The target is a four-helix bundle copper-binding protein from an unclassified Bdellovibrio; the sequence shown may be one domain of it. The site poses a problem of shallow relief. Much of it is helix surface lined with small side chains, chiefly alanine, which offer little to grip, while charged residues and exposed backbone lie around them. A binder must therefore fit aromatic or aliphatic groups closely against a nearly flat surface and also satisfy the polar groups at its margin. The binder is a nanobody, numbered here sequentially along the chain. All structures and all effects on binding were computed by a structure prediction model, not measured, and whether any of these designs binds is unknown.

Target sequence: MASNSVQDSETAKCIKACMNCTKACMEALHYLLQQGVSGKNVSVLQMCAEACQLSSKMMLAELEFHHQACELSFELSTACAAICASYDDPLMQRCAEACRHCSETCRGMAGMTVHMKGTAKDLRSTLPSTRL
Starting nanobody sequence: QVQLQESGGGLVQAGGSLRLSCAASGRTIIDYVVGWFRQAPGKEREFVAAINPKYDIRYDADSVKGRFAISRDNAKNTVYLQMNSLKPEDTAVYYCAAGDIFYNLRRPENVDYWGQGTQVTVSS

The two are predicted to dock like this:
């Protein structure tokens, strides 16, 4: 792996954004739990942290499935940004910013996957029984 | 570009109730945070309440907590403000506001679109 070319690419930006988002979501989750907040929004924060961590690992390992992971991270980080933005606390506002940035970079990575799924140019959208 | 149209304002006695509506057109409200500000004569426009319609995330100003309830009907592309236990201090022009789902609507600099406003007058 050419670490210099990865570091200079949109992939490198997305990796960093995912790592920052993972950290921020875990901090926000802990904060909300200490405040006695529970329910769906807490679960979304937790799942976002896990998805972003997975996406960063897949991109670092150059696995061909990283764009699917980034699609999930885009959706979860978008929801987390909205959740965090609704709180006035500085910690929550910083989390909203990290999730927004992660959402933007993951959207870029997922955009290539969405374009391929939307057409039949090279492959069927579903391959018959194979490794996909 | 979303267009916001308020309705439901009027004159009411103290202790009464009103329901404001904000009908959106041009874009679906699920792509925005939508809320209400109000402006009393001679005062600055102040935040009242907001909702993220997609995720049903709600927040409001302390001055109206427990008395006002924000809600939405995504199918009608409309946000509502139920105002109960109204006080003369609630007299103001109420503006519907919309902004990016990533930003806190309590801060008016985060508002991208304003409605025309609807007058609420609470008589003592």
């Amino acid at each position: 792996m050419a670490s210099n070319s990865v570091q200079d690419s949109e992939t490198a930006k997305c990796i960093k954004a995912c790592m920052n988002c993972t950290k921020a979501c875990m901090e926000a989750l802990h904060y909300l739990l200490q405040q006695g907040v529970s329910g769906k929004n807490v679960s979304v924060l937790q799942m976002c942290a896990e998805a972003c961590q997975l996406s960063s690992k897949m991109m670092l390992a150059e696995l061909e499935f990283h764009h699917q992971a980034c699609e999930l991270s885009f959706e979860l980080s978008t929801a987390c940004a909205a959740i965090c933005a609704s709180y006035d606390d500085p910690l929550m506002q910083r989390c909203a910013e990290a999730c927004r940035h992660c959402s933007e970079t993951c959207r870029g990575m997922a955009g290539m996957t969405v374009h391929m799924k939307g057409t039949a140019k090279d492959l069927r959208s579903t391959l018959p029984s194979t490794r996909l | 570009q979303v267009q916001l149209q308020e309705s439901g304002g009027g004159l009411v006695q103290a202790g009464g109730s009103l329901r404001l509506s904000c009908a959106a057109s041009g874009r679906t409200i699920i792509d925005y945070v939508v809320g209400w500000f109000r402006q009393a004569p001679g005062k600055e426009r102040e935040f009242v309440a907001a909702i993220n319609p997609k995720y049903d995330i709600r927040y409001d100003a302390d001055s109206v907590k427990g008395r006002f309830a924000i809600s939405r009907d995504n199918a009608k592309n409309t946000v509502y403000l139920q105002m109960n236990s109204l006080k003369p201090e609630d007299t103001a022009v109420y503006y519907c506001a919309a902004g990016d789902i990533f930003y806190n609507l309590r801060r008016p600099e985060n508002v991208d679109y304003w409605g025309q406003g609807t007058q609420v007058t609470v008589s003592s």

In the starting model, two nanobody loops covered the site. From CDR2, Tyr55 lay against target Ala79 and Ala82, Ile57 against Ala82 and Ile83, and Tyr59 against Ser86. From CDR3, Phe102 contacted Thr78, Ala81 and Arg100, and Tyr103 also met Arg100. The Asn104 side chain hydrogen-bonded to the target backbone at Ala85 and Tyr87, and that of Arg106 to the backbone at Ser86, while also contacting Asp88.

## Arginine 107 to lysine

It was arginine 107 to lysine, in CDR3, whose consequences were examined first: predicted binding held, and the parent sequence was kept. Arg107 had only grazed target Gln93, and Lys107 made no steady contact in a slightly shifted pose. Little was lost, plausibly because little had been there and the positive charge remained.

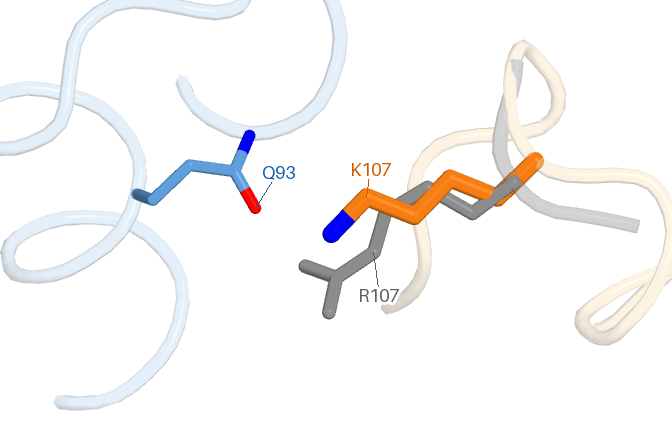
Arginine 107 to lysine near target Gln93, with the old side chain in gray, the new one in orange and the target residue in blue. The close-ups each come from a single predicted structure, whose polar contacts are dashed; the description keeps to bonds found in a majority of the models.

## Tyrosine 59 to histidine, isoleucine 101 to valine, arginine 106 to tyrosine

The interface after these three mutations was predicted to be far less stable, and none was carried forward. The parent had Tyr59 against Ser86, Ile101 lightly touching Thr78 and Ala82, and Arg106 bonded to the Ser86 backbone beside Asp88. The variant had no reliably modelled pose. Loss of the arginine's charge near Asp88 may have contributed, but the three effects cannot be separated.

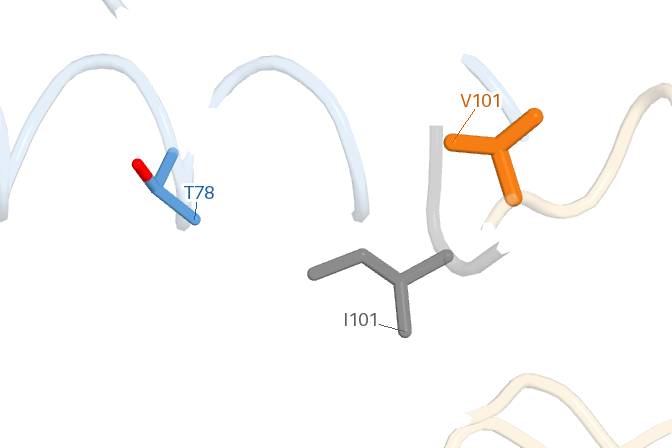
Isoleucine 101 to valine near target Thr78, with the variant laid onto the earlier design's pose.

## Phenylalanine 102 to tyrosine

Binding to the target was examined for the phenylalanine 102 to tyrosine variant, and the predicted result was a loss relative to the parent sequence, which was retained. Phe102, in CDR3, had rested on Thr78, Ala81 and Arg100. Tyrosine keeps the ring but adds a polar hydroxyl, which this parent may have accommodated poorly; the new contacts could not be read with confidence.

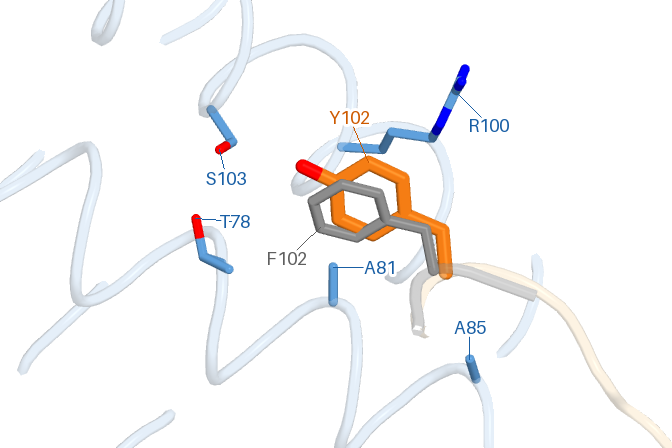
Phenylalanine 102 to tyrosine among target Thr78, Ala81, Ala85, Arg100 and Ser103, with the variant laid onto the earlier design's pose.

## Isoleucine 57 to arginine, tyrosine 59 to leucine, phenylalanine 102 to aspartate

Consider this triple variant, which was predicted to worsen binding and was set aside. Ile57 had covered Ala82 and Ile83, Tyr59 had met Ser86, and Phe102 had lain on Thr78, Ala81 and Arg100. No dependable placement was obtained for the replacements. Putting charge where two hydrophobic side chains had met alanines is a likely cost, though no single mutation can be blamed.

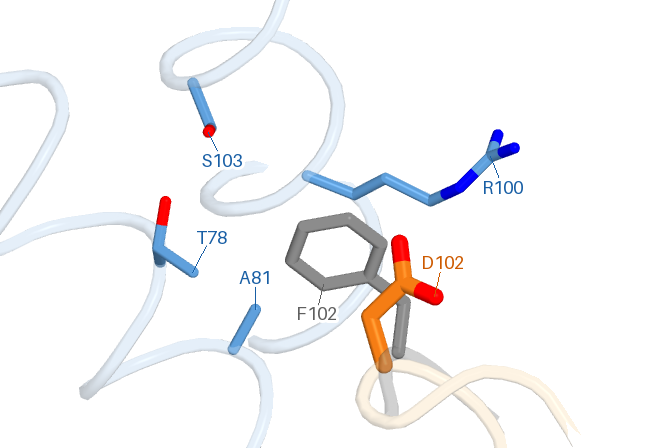
Phenylalanine 102 to aspartate near target Thr78, Ala81, Arg100 and Ser103, with the variant laid onto the earlier design's pose.

## Tyrosine 55 to leucine, isoleucine 57 to proline, phenylalanine 102 to tryptophan

It was this combination whose consequences were modelled next: predicted binding worsened greatly, and the parent sequence stood. Tyr55 had contacted Ala79 and Ala82, Ile57 Ala82 and Ile83, and Phe102 Thr78, Ala81 and Arg100. All three contact surfaces changed size or shape at once, which may have spoiled the fit, but the variant's own contacts were too uncertain to apportion the loss.

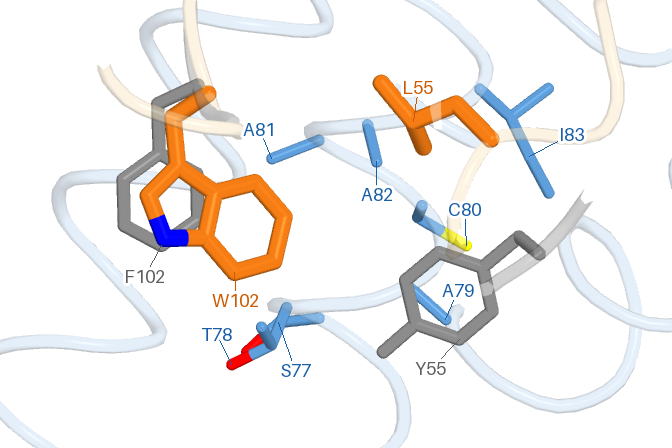
Phenylalanine 102 to tryptophan and tyrosine 55 to leucine near target Thr78, Ala79, Ala81 and Ala82, with the variant laid onto the earlier design's pose.

## Isoleucine 101 to leucine

The interface after isoleucine 101 to leucine was predicted to be far less stable, so isoleucine stayed. This CDR3 residue had made only light contact with Thr78 and Ala82, and its replacement was not placed confidently. The contacts do not explain so large a loss. Leucine is equally hydrophobic but differently branched, so side-chain shape may matter here.

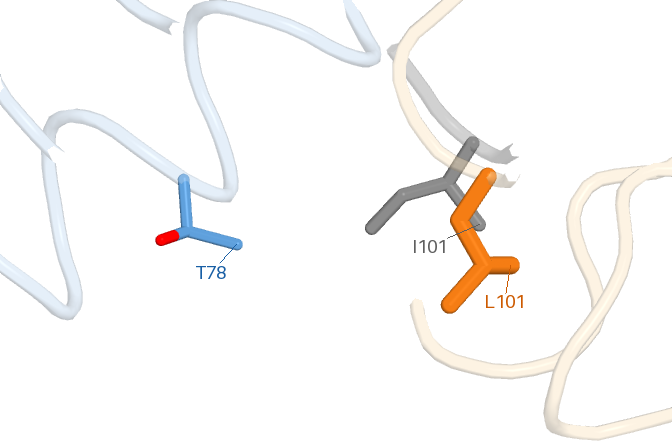
Isoleucine 101 to leucine near target Thr78.

## Isoleucine 57 to valine

Binding was examined for the isoleucine 57 to valine variant, and the prediction was parity with the parent sequence, which was left unchanged. In a shifted pose, Val57 kept the CDR2 contact with Ile83 but gave up Ala82, while Arg106 gained a salt bridge with Asp88. Valine is smaller but still aliphatic, which plausibly suits this greasy spot.

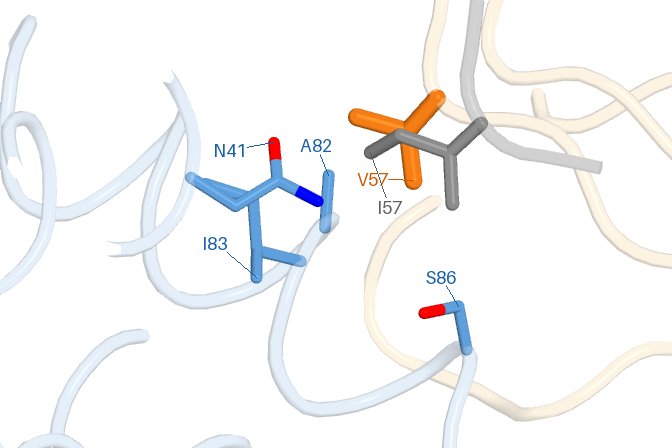
Isoleucine 57 to valine near target Asn41, Ala82, Ile83 and Ser86.

## Isoleucine 101 to threonine

Consider isoleucine 101 to threonine, which was predicted to worsen binding severely and was not adopted. The parent's isoleucine brushed Thr78 and Ala82; the threonine had no trustworthy pose. Threonine is more polar, which may have hurt, but the leucine result suggests that polarity is not the whole story.

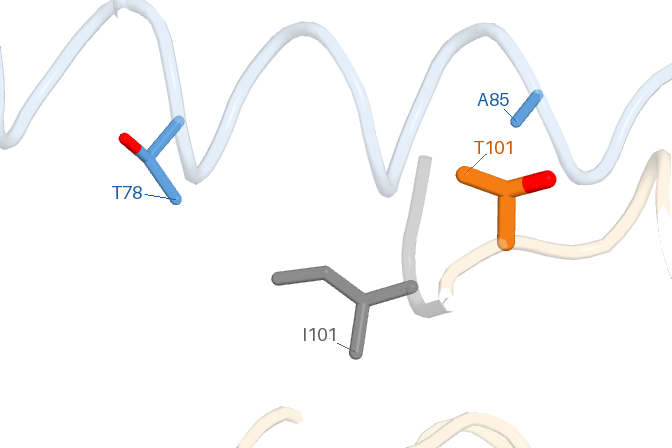
Isoleucine 101 to threonine near target Thr78 and Ala85, with the variant laid onto the earlier design's pose.

## Asparagine 52 to glycine, isoleucine 101 to leucine, arginine 107 to histidine

It was this trio whose consequences came next: predicted binding fell sharply, and the parent sequence remained. Asn52, in CDR2, had only touched Ala82, Ile101 had lightly met Thr78 and Ala82, and Arg107 had grazed Gln93. The model settled on no clear new contacts. Leucine 101 alone had already been predicted to cost as heavily, so it may account for much of the loss; the other two remain unresolved.

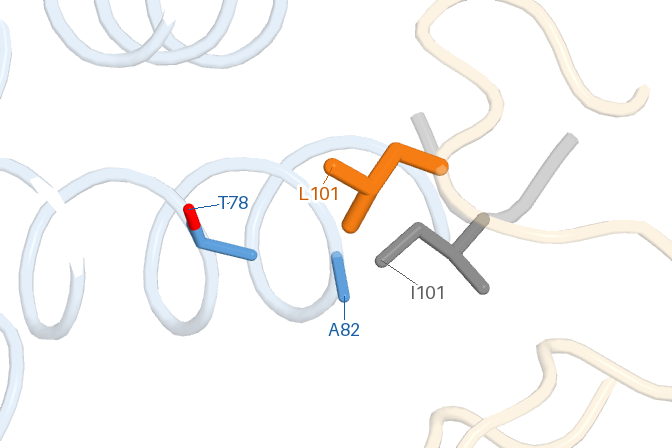
Isoleucine 101 to leucine near target Thr78 and Ala82.

## Isoleucine 57 to tyrosine

The interface after isoleucine 57 to tyrosine was predicted to be far less stable, and isoleucine was retained. Ile57 had fitted against Ala82 and Ile83, whereas Tyr57 could not be placed with confidence. Its bulk and hydroxyl probably suited the position poorly, in contrast to the smaller, aliphatic valine.

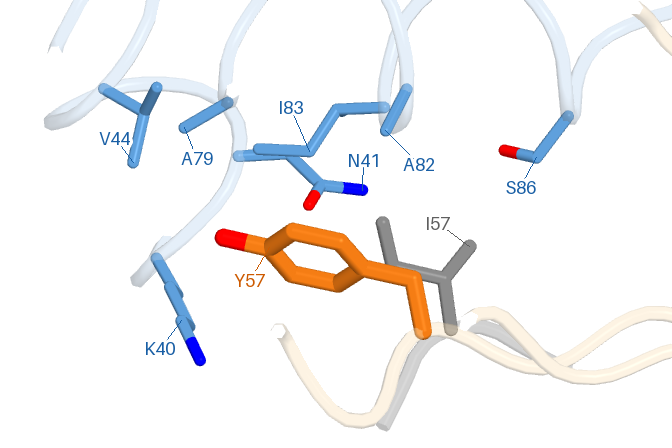
Isoleucine 57 to tyrosine near target Lys40, Asn41, Val44, Ala82 and Ile83.

## Arginine 106 to asparagine

Binding was examined for the arginine 106 to asparagine variant, and the prediction was a loss relative to the parent sequence, which was kept. The Arg106 side chain had bonded to the Ser86 backbone and contacted Asp88. Asparagine is shorter and uncharged, so it probably could not replace both interactions, although its own pose was uncertain.

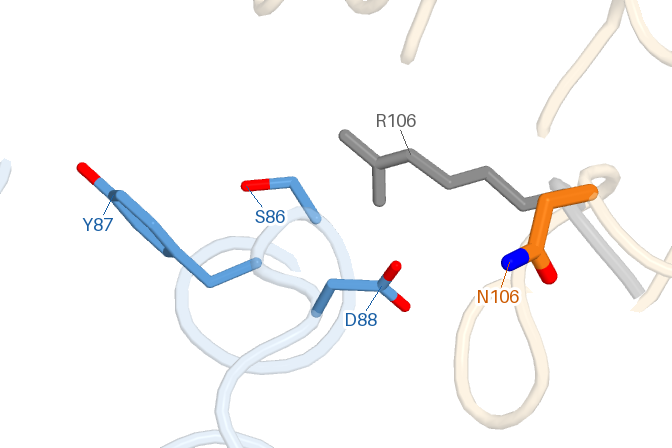
Arginine 106 to asparagine near target Ser86, Tyr87 and Asp88, with the variant laid onto the earlier design's pose.

## Tyrosine 55 to tryptophan

Consider tyrosine 55 to tryptophan, which was predicted to worsen binding markedly and was dropped. Tyr55 had lain on Ala79 and Ala82 from CDR2; no firm contacts could be assigned to Trp55. Tryptophan is also aromatic, so its larger size may have been the difficulty.

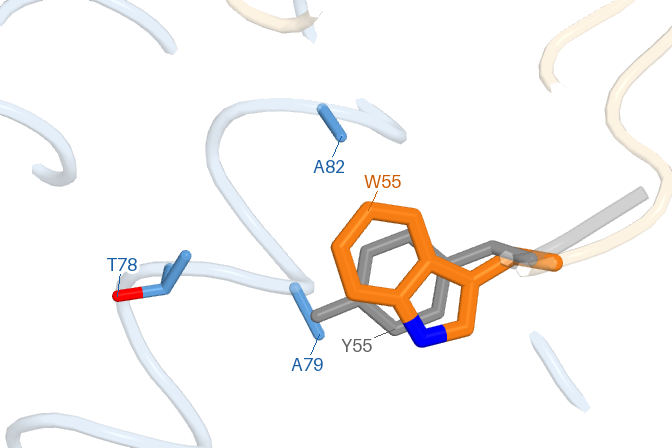
Tyrosine 55 to tryptophan near target Thr78, Ala79 and Ala82.

## Tyrosine 103 to lysine

It was tyrosine 103 to lysine, in CDR3, whose consequences were tested next: predicted binding improved, and Lys103 was carried forward into a new parent sequence. Tyr103 had covered Arg100; Lys103 only skimmed Ala85 in a shifted pose. The new residue's own contacts do not explain the gain, but the Asn104 side chain added a hydrogen bond to the Ser86 backbone, which may have helped.

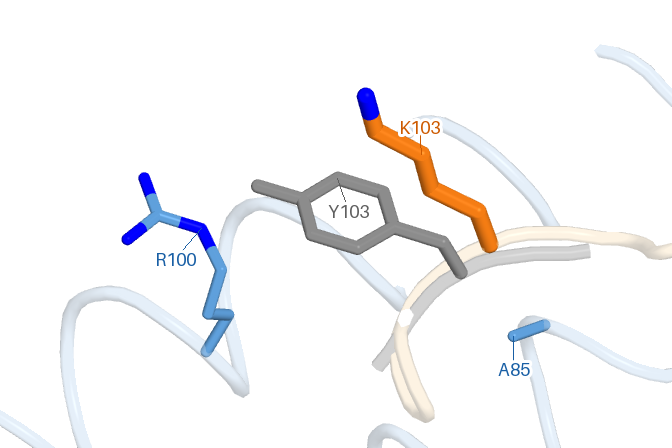
Tyrosine 103 to lysine near target Ala85 and Arg100.

## Asparagine 52 to alanine, isoleucine 57 to valine, arginine 106 to glycine

The interface after these mutations, made with Lys103 in place, was predicted to be far less stable, and the parent sequence was unchanged. Asn52 had touched Ala82, Ile57 had covered Ala82 and Ile83, and Arg106 had bonded to the Ser86 backbone beside Asp88. The variant's pose was unreliable. Glycine removes the whole arginine side chain, a plausible cost, but the contributions remain mixed.

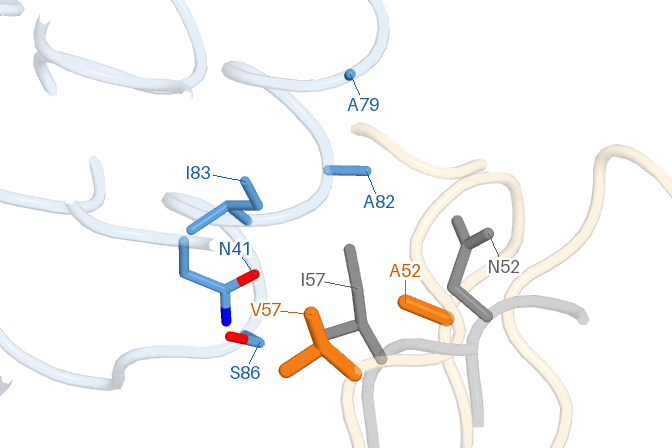
Isoleucine 57 to valine and asparagine 52 to alanine near target Asn41, Ala79, Ala82 and Ile83, with the variant laid onto the earlier design's pose.

## Arginine 107 to lysine, with lysine 103 present

Binding was examined again for arginine 107 to lysine, and the prediction was parity with the parent sequence, which was retained. In this parent Arg107 formed a salt bridge with Asp88, whereas Lys107 held no steady contact. That pairing therefore seems to have contributed little to the prediction.

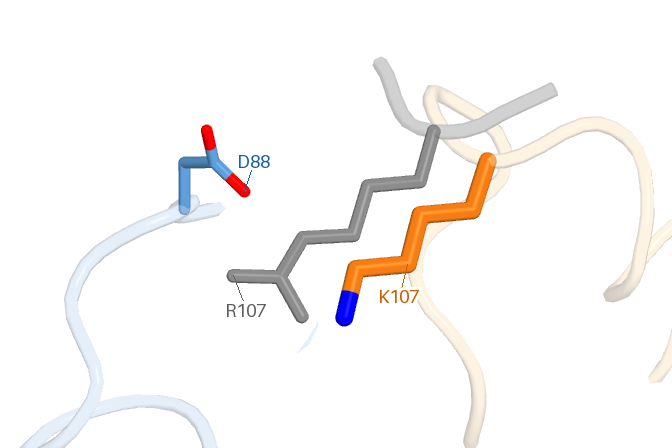
Arginine 107 to lysine near target Asp88, in the parent carrying Lys103.

## Tyrosine 55 to leucine, tyrosine 59 to serine, asparagine 104 to arginine

Consider this triple variant, which was predicted to worsen binding greatly and was not kept. Tyr55 had lain on Thr78, Ala79 and Ala82, Tyr59 on Ser86, and the Asn104 side chain had bonded to the backbone at Ala85, Ser86 and Tyr87. None of the replacements was modelled securely. Two aromatic rings and a compact polar group disappeared together, so the loss cannot be assigned to one of them.

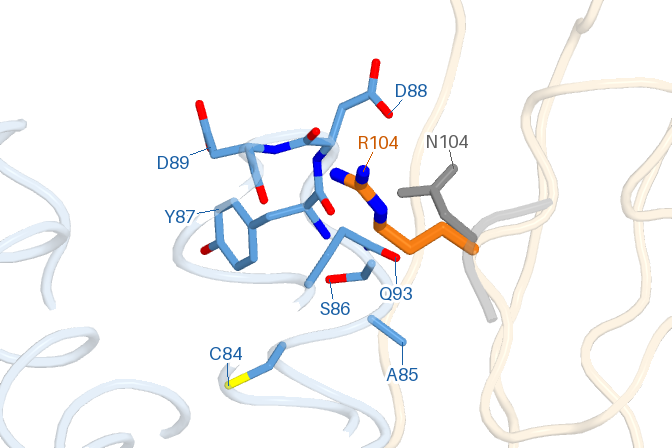
Asparagine 104 to arginine near target Ala85, Ser86, Tyr87 and Asp88, with the variant laid onto the earlier design's pose.

## Asparagine 52 to phenylalanine, phenylalanine 102 to tyrosine, arginine 106 to serine

It was this combination whose consequences were examined last: predicted binding improved by a large margin, and all three mutations were carried forward. Phe52 covered Thr78 and Ala82, where Asn52 had barely reached Ala82. Tyr102 kept Ala81 and Arg100 but not Thr78, and Ser106 lost the contacts of Arg106. Tyr55 gained a side-chain hydrogen bond to Glu75 and a backbone one to Lys40. In exchange, Tyr55 and Ile57 left Ala82, and Asn104 lost its bond to the Ala85 backbone. The added aromatic surface of Phe52 may have helped, but the mutations were not separated. Tyrosine 102 alone had been predicted to be unfavorable in the starting sequence, so its effect may depend on context.

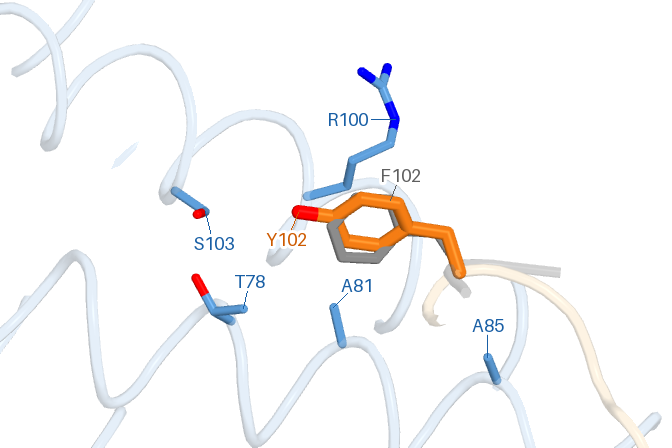
Phenylalanine 102 to tyrosine among target Thr78, Ala81, Ala85, Arg100 and Ser103.

## The final design and what the site favors

The last variant was the overall best, predicted to bind far better than the starting design. It carried Phe52, Tyr102, Lys103 and Ser106.

Final nanobody sequence: QVQLQESGGGLVQAGGSLRLSCAASGRTIIDYVVGWFRQAPGKEREFVAAIFPKYDIRYDADSVKGRFAISRDNAKNTVYLQMNSLKPEDTAVYYCAAGDIYKNLSRPENVDYWGQGTQVTVSS

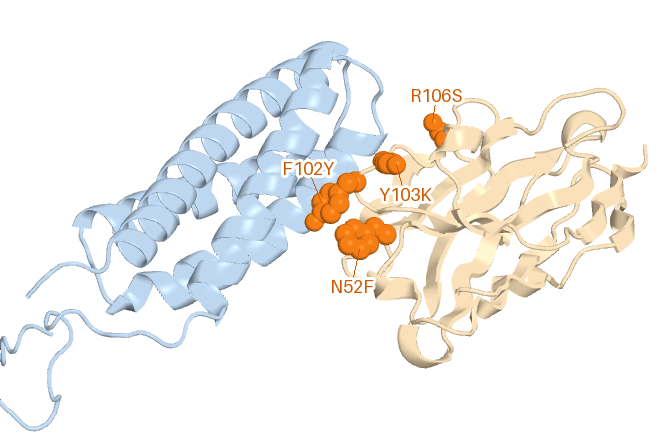
The whole final complex, with the target in pale blue, the nanobody in pale orange and the side chains that differ from the start as orange spheres.

The predictions favored a binder whose CDR2 covers the alanine-rich helix surface. Position 55 favored tyrosine, which in the final model contacted Thr78 and Ala79 and hydrogen-bonded to Glu75; tryptophan was predicted to be much worse, and leucine appeared only in losing combinations. Position 57 favored a compact aliphatic residue against Ile83: isoleucine or, on its own, valine, but not tyrosine. Phenylalanine at 52 accompanied the largest predicted gain, though its own share is unknown. Tyr59 was best left against Ser86, since its replacements were tried only in losing groups. Asp56, never varied, paired with Lys40 in the final model.

In CDR3, isoleucine at 101 was worth keeping despite its light contacts, as both leucine and threonine were predicted to be costly. Position 102 favored an aromatic ring against Ala81 and Arg100, with the choice between phenylalanine and tyrosine apparently depending on the surrounding sequence. Lysine at 103 was favored over tyrosine. Asn104 merited keeping for its hydrogen bond to the Ser86 backbone, although its replacement was never tested alone. Arginine 106 was preferable to asparagine in the starting sequence, yet serine was tolerated in the final combination. At 107, arginine and lysine were predicted to be equivalent.

What the predictions advise against is enlarging side chains at 55 or 57, altering isoleucine 101, and assuming that a mutation's effect in one parent will hold in another.